Interviewer: The target is a Sel1 repeat family protein from Acinetobacter: MIQNDLAAMLTKGIGTDKNPEKVLFWLNKAAEQNFPEAQYNLANAYRDGVVVQKNEEKALELYLKSAEQNLPEAQSNAAYIYANTYNDLEKEKFWFTKSYENGNAAAGEALKELNELSSN

The starting minibinder is: SSSHYVKISEEELEDVEEFYESLIEYREKHAGEPDDEVSRIVLSFVKNVIDMMKEIIENVKAQRQ

Computed backbone of the complex, before any changes:
């Protein structure tokens, strides 16, 4: 439902039928060349269903490619997926730790809560 | 660490710049209007793509000078 609305808004607001395709074309081209911001943005598109059908597994794959290149936003978003979809505390902790080390202070709060739950 | 480069042909650079400007126009047209979740998601996504495309264009132009 939200996916169809997002695609329609993007197409109508940008003014041509080609704008969603151009967004996807350039994101794919840059992501295939290992540009971490493109991998992150393409992952966001799959997570939210913007210009593509929502696909969280694809989003995680792309977040991980970007996270391996130390983009802290991608590291945190991978951790959120492991937490919320896979209930994988070890991978959640690993990726929030990386994100925090790379400058994302919000990841520190997530780690504090996770460590408190593990200690209890 | 090292700058990341995206290979773009000369013809593609003109298309990329035109596309980049169309995204800026979209964001300016819709700035401050919608205050619903769908519009916020779309505008945030567009902002991130604009920032990414600006960096790609700047890197390509720097390489060609």
């Amino acid at each position: 439902m939200i996916q169809n609305d997002l695609a329609a808004m993007l197409t109508k607001g940008i003014g041509t039928d080609k704008n969603p395709e151009k967004v996807l074309f350039w994101l794919n081209k840059a992501a295939e060349q290992n540009f971490p911001e493109a991998q992150y943005n393409l992952a966001n598109a799959y997570r939210d269903g913007v210009v593509v059908q929502k696909n969280e597994e694809k989003a995680l794959e792309l977040y991980l490619k970007s996270a391996e290149q130390n983009l802290p936003e991608a590291q945190s978003n991978a951790a959120y997926i492991y937490a919320n979809t896979y209930n994988d505390l070890e991978k959640e902790k690993f990726w929030f730790t990386k994100s925090y080390e790379n400058g994302n202070a919000a990841a520190g709060e997530a780690l504090k809560e996770l460590n408190e739950l593990s200690s209890n | 660490s090292s700058s990341h480069y995206v290979k773009i042909s000369e013809e593609e650079l003109e298309d990329v710049e035109e596309f980049y400007e169309s995204l800026i126009e979209y964001r300016e047209k819709h700035a401050g209007e919608p205050d619903d979740e769908v519009s916020r998601i779309v505008l945030s996504f567009v902002k991130n793509v604009i920032d990414m495309m600006k960096e790609i264009i700047e890197n390509v132009k720097a390489q060609r000078q």

How does it sit?

Designer: The structures are models, and every outcome is a computed judgment of the interface rather than a measured affinity. The binder's opening loop lies by target Q33, F35 and P36. Its first helix runs past target W26, K22 and I14, while its second covers a largely hydrophobic stretch including target L6, V23, L27 and V50.

Interviewer: The first candidate has E to N at position 12 and S to T at position 39. What do the old residues touch?

Designer: Binder E12 rests on target W26 and forms a salt bridge with target K29; S39 grazes target M9. The candidate is predicted to bind far worse, with no reliable placement. Losing the charge pair may matter, though the edits aren't separated.

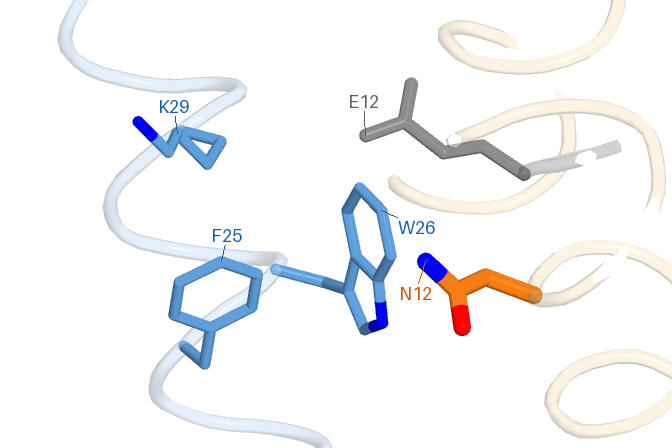
E to N at binder position 12, with the old side chain gray, the new one orange, and target F25, W26 and K29 blue. Dashes in these pictures mark polar contacts in a single prediction; some don't hold up in repeat predictions, and the text doesn't count them.

Interviewer: What about F to V at position 19 and V to E at position 46?

Designer: Binder F19 lies against target K22, V23 and W26, and V46 brushes target L10. This is a much poorer predicted binder. V19 keeps only target K22, while E46 reaches target I14 and hydrogen-bonds to the target's G15 backbone. The binder shifts and its F45 leaves target V23, so the new charge may be displacing useful packing.

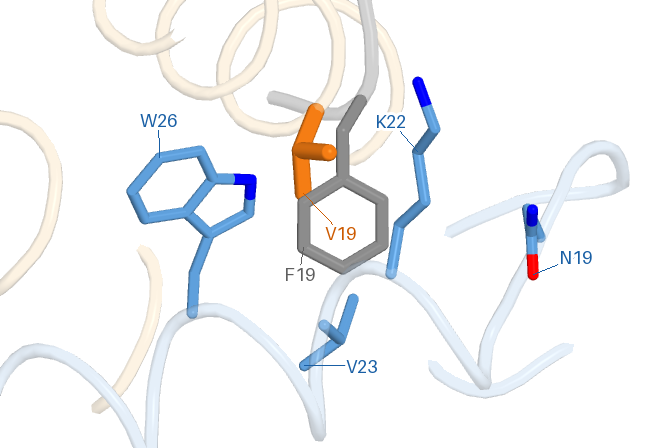
F to V at position 19, near target K22, V23 and W26.

Interviewer: And Y to K at position 26 with F to K at position 45?

Designer: Binder Y26 covers target G13 and I14; F45 nestles among target V23, L27, A45, V50 and V51. The edits are predicted to destabilize the complex severely, and no dependable pose emerges. A charge in that hydrophobic pocket is probably costly.

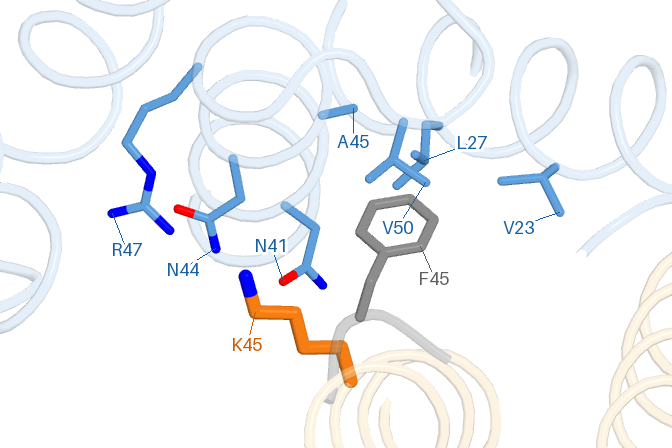
F to K at position 45, overlaid on the parent's pose near target V23, L27 and V50.

Interviewer: Next is V to Q at position 6 and Y to W at position 26.

Designer: Binder V6 touches target A30 and F35, and Y26 meets target G13 and I14. The pair is predicted to bind worse. The tryptophan keeps both neighbors and hydrogen-bonds to the target's G13 backbone, but Q6 finds no lasting partner. Backbone hydrogen bonds to target Q33 and N41 vanish. A polar residue may anchor the loop less well.

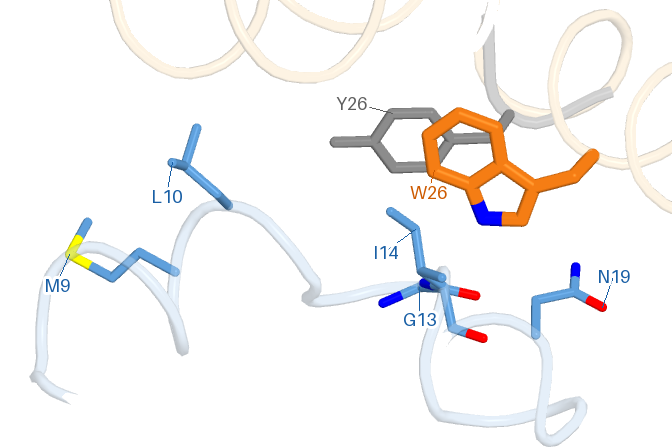
Y to W at position 26, near target L10, G13 and I14.

Interviewer: How about F to T at position 19 and V to E at position 38?

Designer: Binder F19 contacts target K22, V23 and W26; V38 contacts target I2, L6 and M9. The result is a better predicted binder and becomes the parent sequence. T19 retains target K22 and V23, E38 has no stable contact, and binder L23 gains target V23. The smaller threonine may let the helix settle, but neither edit can take sole credit.

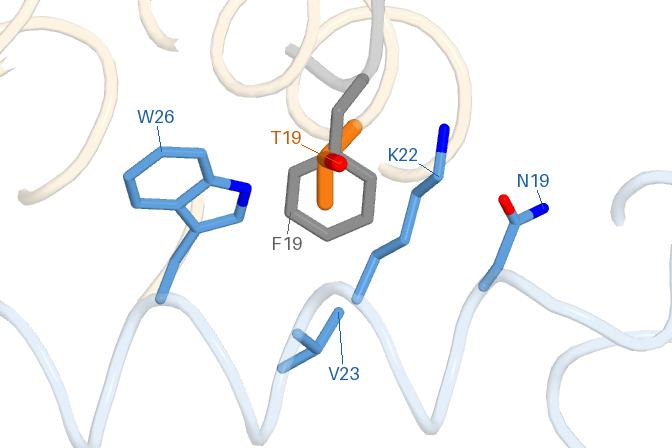
F to T at position 19, near target K22, V23 and W26.

Interviewer: On that parent, what about Y to W at position 26 and N to Y at position 48?

Designer: Binder Y26 now spans target L10, G13 and I14, while N48 skims target Y40, N41 and N44. Predicted binding is far worse, without a trustworthy pose. Tryptophan accompanied a milder loss earlier, so I suspect crowding at position 48.

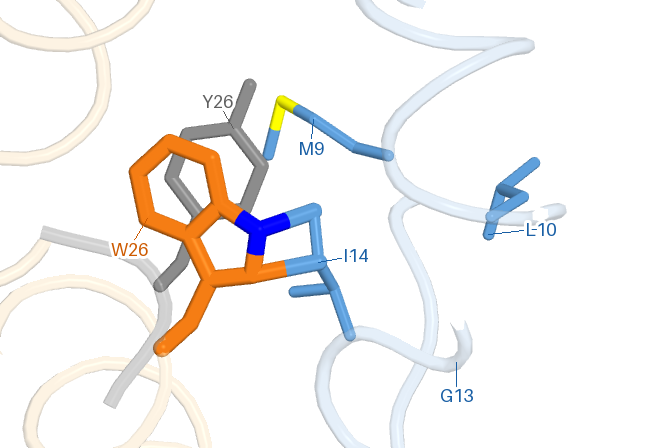
Y to W at position 26, near target M9, L10, G13 and I14.

Interviewer: Take E to P at position 12 and F to L at position 45.

Designer: Binder E12 pairs with target K29, and F45 fills the pocket by target V23 and L27. This candidate is predicted to bind much worse and has no convincing placement. Proline removes the charge and could disturb the helix; leucine may underfill the pocket.

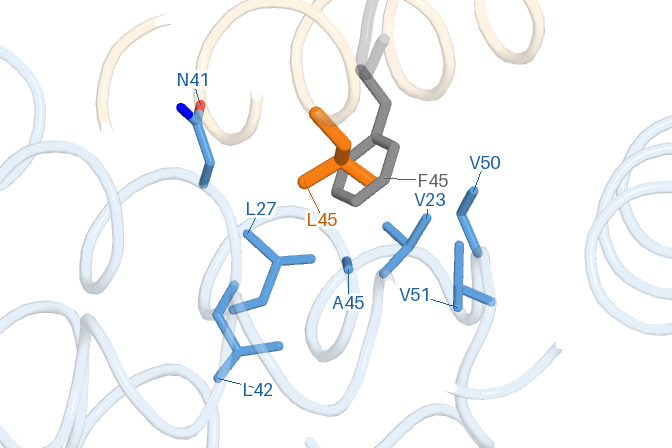
F to L at position 45, near target V23, L27, V50 and V51.

Interviewer: What of F to Y at position 45 and M to S at position 52?

Designer: Binder F45 occupies that pocket, and M52 lies against target L27, F35, E37 and A38. Together the edits are predicted to destabilize the complex greatly, leaving the pose uncertain. Both put hydroxyls on mostly nonpolar surface, and serine probably leaves a gap.

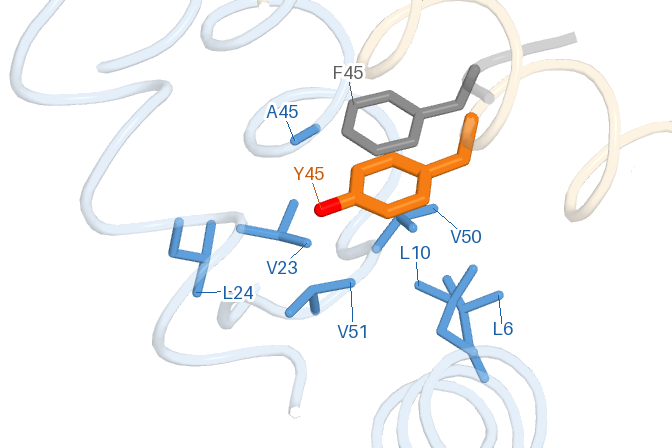
F to Y at position 45, near target V23, A45, V50 and V51.

Interviewer: And Y to K at position 5 with E to L at position 55?

Designer: Binder Y5 grazes target Q33, and E55 sits near the like charge of target E37. Predicted binding is about the same, so the parent sequence stays. K5 still grazes target Q33, and L55 rests on target F35. Binder V6 loses target A30, perhaps offsetting any relief from repulsion.

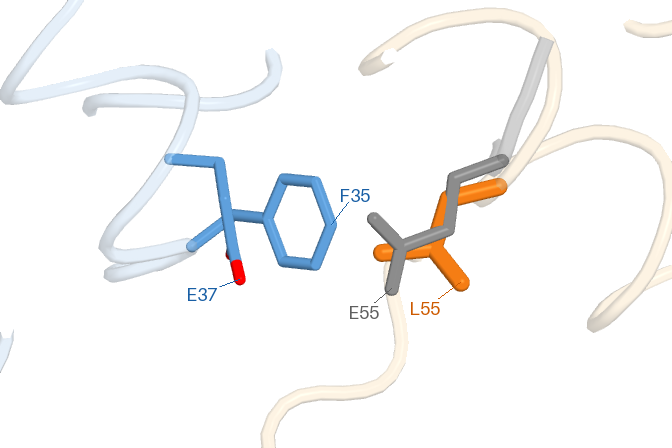
E to L at position 55, near target F35 and E37.

Interviewer: Now F to Y at position 45 and E to A at position 55.

Designer: Binder F45 is in its pocket, and E55 is beside target E37. This is a far poorer predicted binder, with no reliable pose. Since the previous candidate tolerates losing E55, burying tyrosine's hydroxyl is the likelier problem.

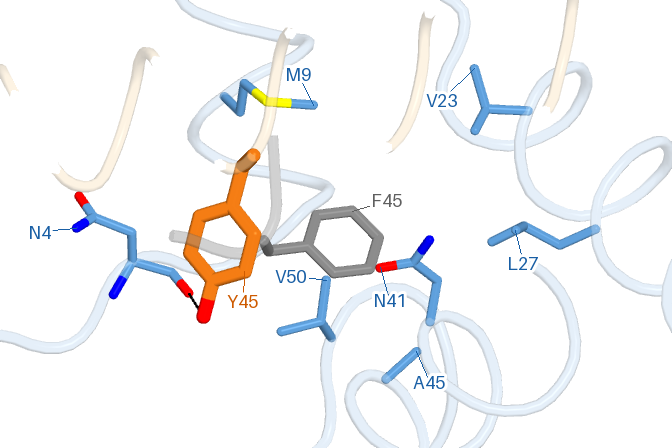
F to Y at position 45, near target V23, L27, A45 and V50.

Interviewer: What about E to L at position 18 and Y to V at position 26?

Designer: Binder E18 brushes target K22; Y26 covers target L10, G13 and I14. The candidate is predicted to bind about as well, and the parent is kept. L18 has no lasting contact, while V26 lightly touches target D5, L6 and M9. A ring here appears dispensable.

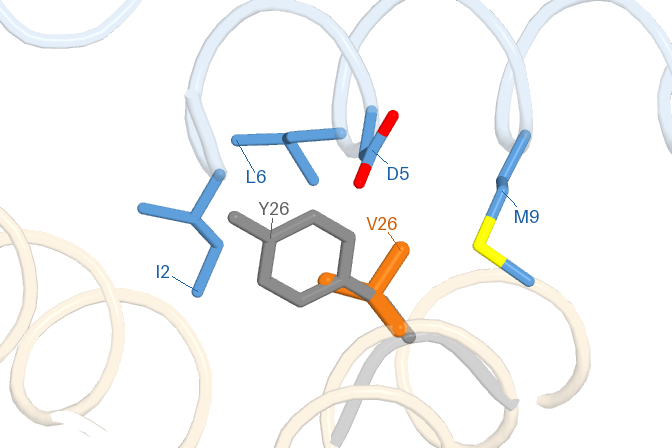
Y to V at position 26, with the old binder overlaid on the new pose near target D5, L6 and M9.

Interviewer: Consider T to L at position 19 and N to G at position 48.

Designer: Binder T19 meets target K22 and V23; N48 skims target Y40, N41 and N44. Predicted binding hardly changes, and neither edit is kept. L19 adds target N19, which binder S22 now hydrogen-bonds, and G48 makes a backbone hydrogen bond to target N41. Binder D15 loses target K22 and W26, so gains and losses may cancel.

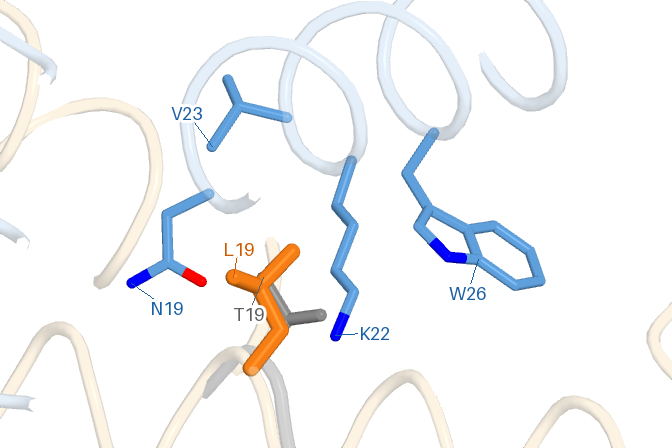
T to L at position 19, near target N19, K22 and V23.

Interviewer: And S to D at position 22 with F to K at position 45?

Designer: Binder S22 lightly touches target I14 and N19, and F45 sits by target V23 and L27. The pair is predicted to bind far worse, with no credible placement. Lysine in the pocket is again the suspect, though aspartate may contribute.

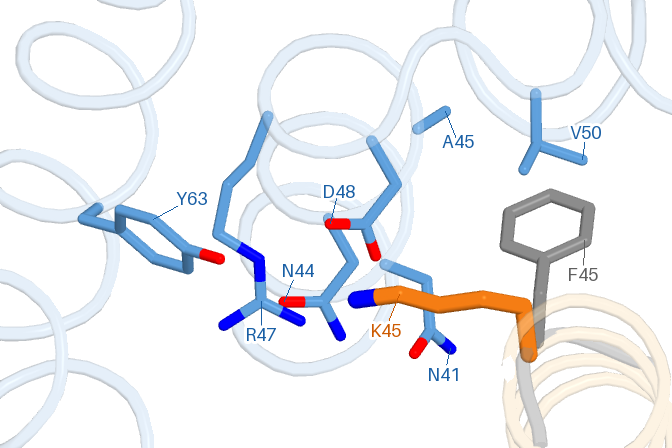
F to K at position 45, overlaid on the parent's pose near target A45, D48 and V50.

Interviewer: How about K to T at position 29 and N to I at position 48?

Designer: Binder K29 has no regular partner, while N48 skims target Y40, N41 and N44. These edits are predicted to destabilize the complex sharply, and the pose is unresolved. Branched isoleucine may not fit so close to the target helix.

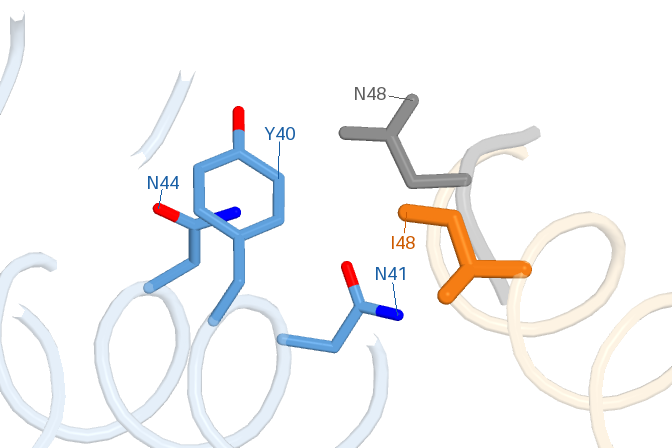
N to I at position 48, near target Y40, N41 and N44.

Interviewer: What about V to I at position 16 and N to G at position 48?

Designer: Binder V16 rests on target W26, and N48 grazes the surface around target N41. This candidate is predicted to bind better and becomes the parent sequence. I16 stays on target W26, although binder D15 loses it, and G48 hydrogen-bonds through its backbone to target N41. Fuller packing and a closer approach may outweigh binder E38 nearing the like charge of target D5.

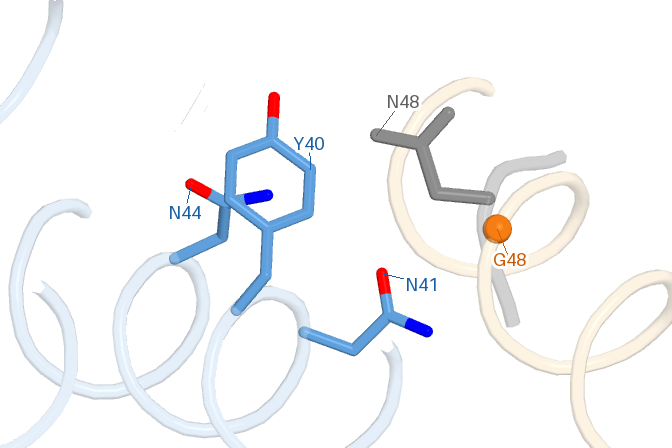
N to G at position 48, near target Y40, N41 and N44.

Interviewer: From there, V to I at position 6 and E to K at position 10?

Designer: Binder V6 touches target A30 and F35; E10 has no steady partner. It is a comparable predicted binder, so the parent stands. I6 contacts target W26, K29 and A30, and K10 remains unengaged. The loop seems to exchange one patch for another.

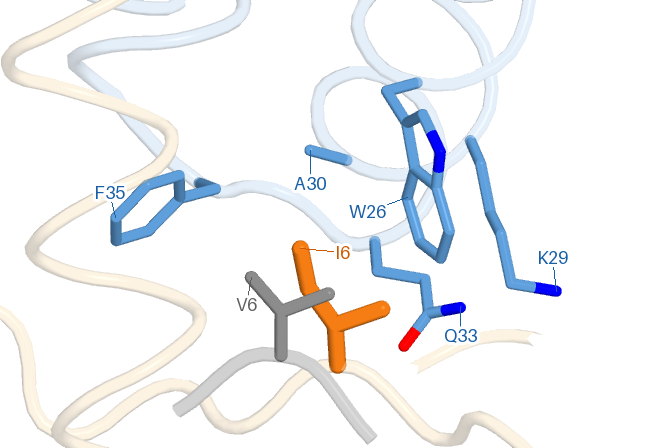
V to I at position 6, near target W26, K29, A30 and F35.

Interviewer: And A to E at position 31 with M to L at position 52?

Designer: Binder A31 makes no lasting contact, while M52 reaches target L27, F35 and A38. The candidate is predicted to bind worse. E31 stays unengaged, and L52 trades target L27 for E37. Binder G48 loses its hydrogen bond, and H4 leaves target P36. Leucine may lack methionine's flexible reach.

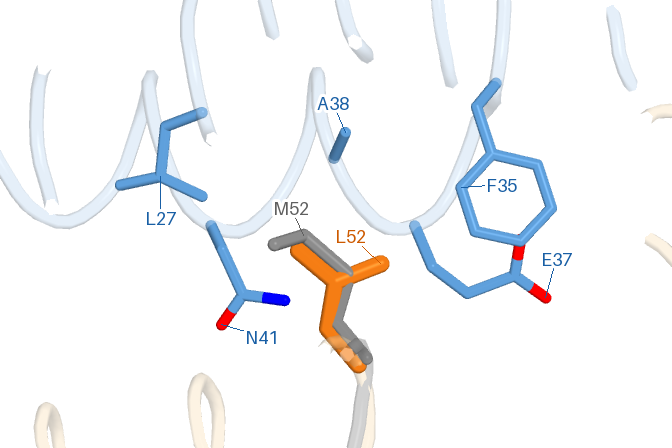
M to L at position 52, near target L27, F35, E37 and A38.

Interviewer: What about I to V at position 16 and Y to F at position 26?

Designer: Binder I16 rests on target W26; Y26 covers target L10, G13 and I14. This is a poorer predicted binder. V16 still meets target W26, but F26 moves to target I2, D5, L6 and M9, and binder H4 loses target F35. Either that move or reduced bulk at position 16 could be responsible.

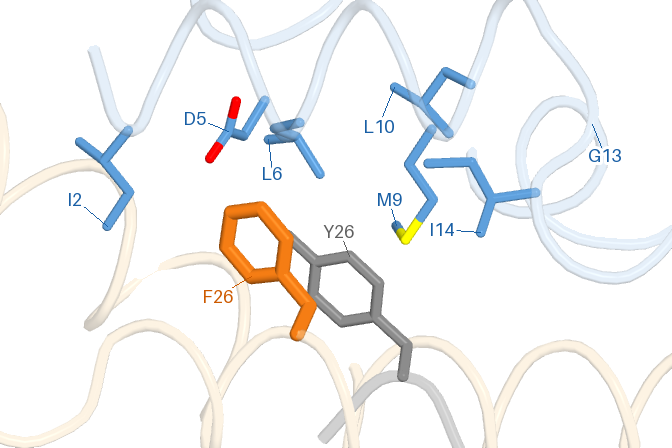
Y to F at position 26, near target I2, D5, L6, M9 and I14.

Interviewer: Which design comes out best?

Designer: The one carrying V to I at position 16, F to T at position 19, V to E at position 38 and N to G at position 48. It is predicted to bind better than the start, with a confidently modelled interface: SSSHYVKISEEELEDIEETYESLIEYREKHAGEPDDEESRIVLSFVKGVIDMMKEIIENVKAQRQ

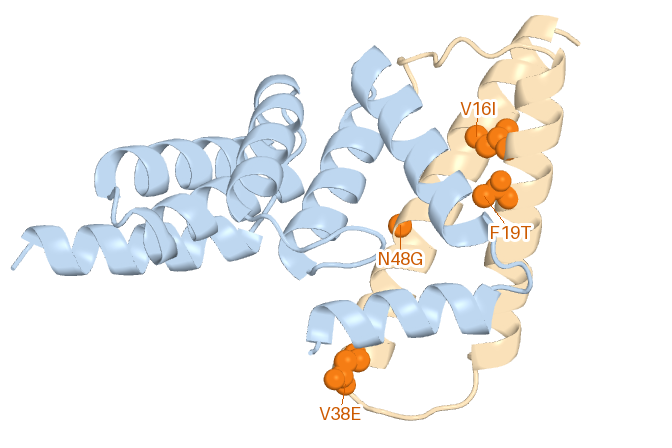
The final complex, with the target pale blue, the binder pale orange, and side chains differing from the start as orange spheres.

Interviewer: So what does this target want?

Designer: With the caution that every edit comes paired, the predictions favor phenylalanine at binder position 45, among target V23, L27, A45, V50 and V51. Every candidate with lysine, leucine or tyrosine there fares far worse. They also favor flexible methionine at 52, reaching target L27 and F35, and glycine at 48, beside target N41.

On the binder's first helix, they favor glutamate at 12 opposite target K29, isoleucine at 16 against target W26, and threonine or leucine at 19. Position 26 suits tyrosine but can accept valine, and loop position 6 suits a branched hydrophobic residue. The things to avoid appear to be polar groups in the central pocket, a charge at 46, bulk at 48 and proline in the first helix.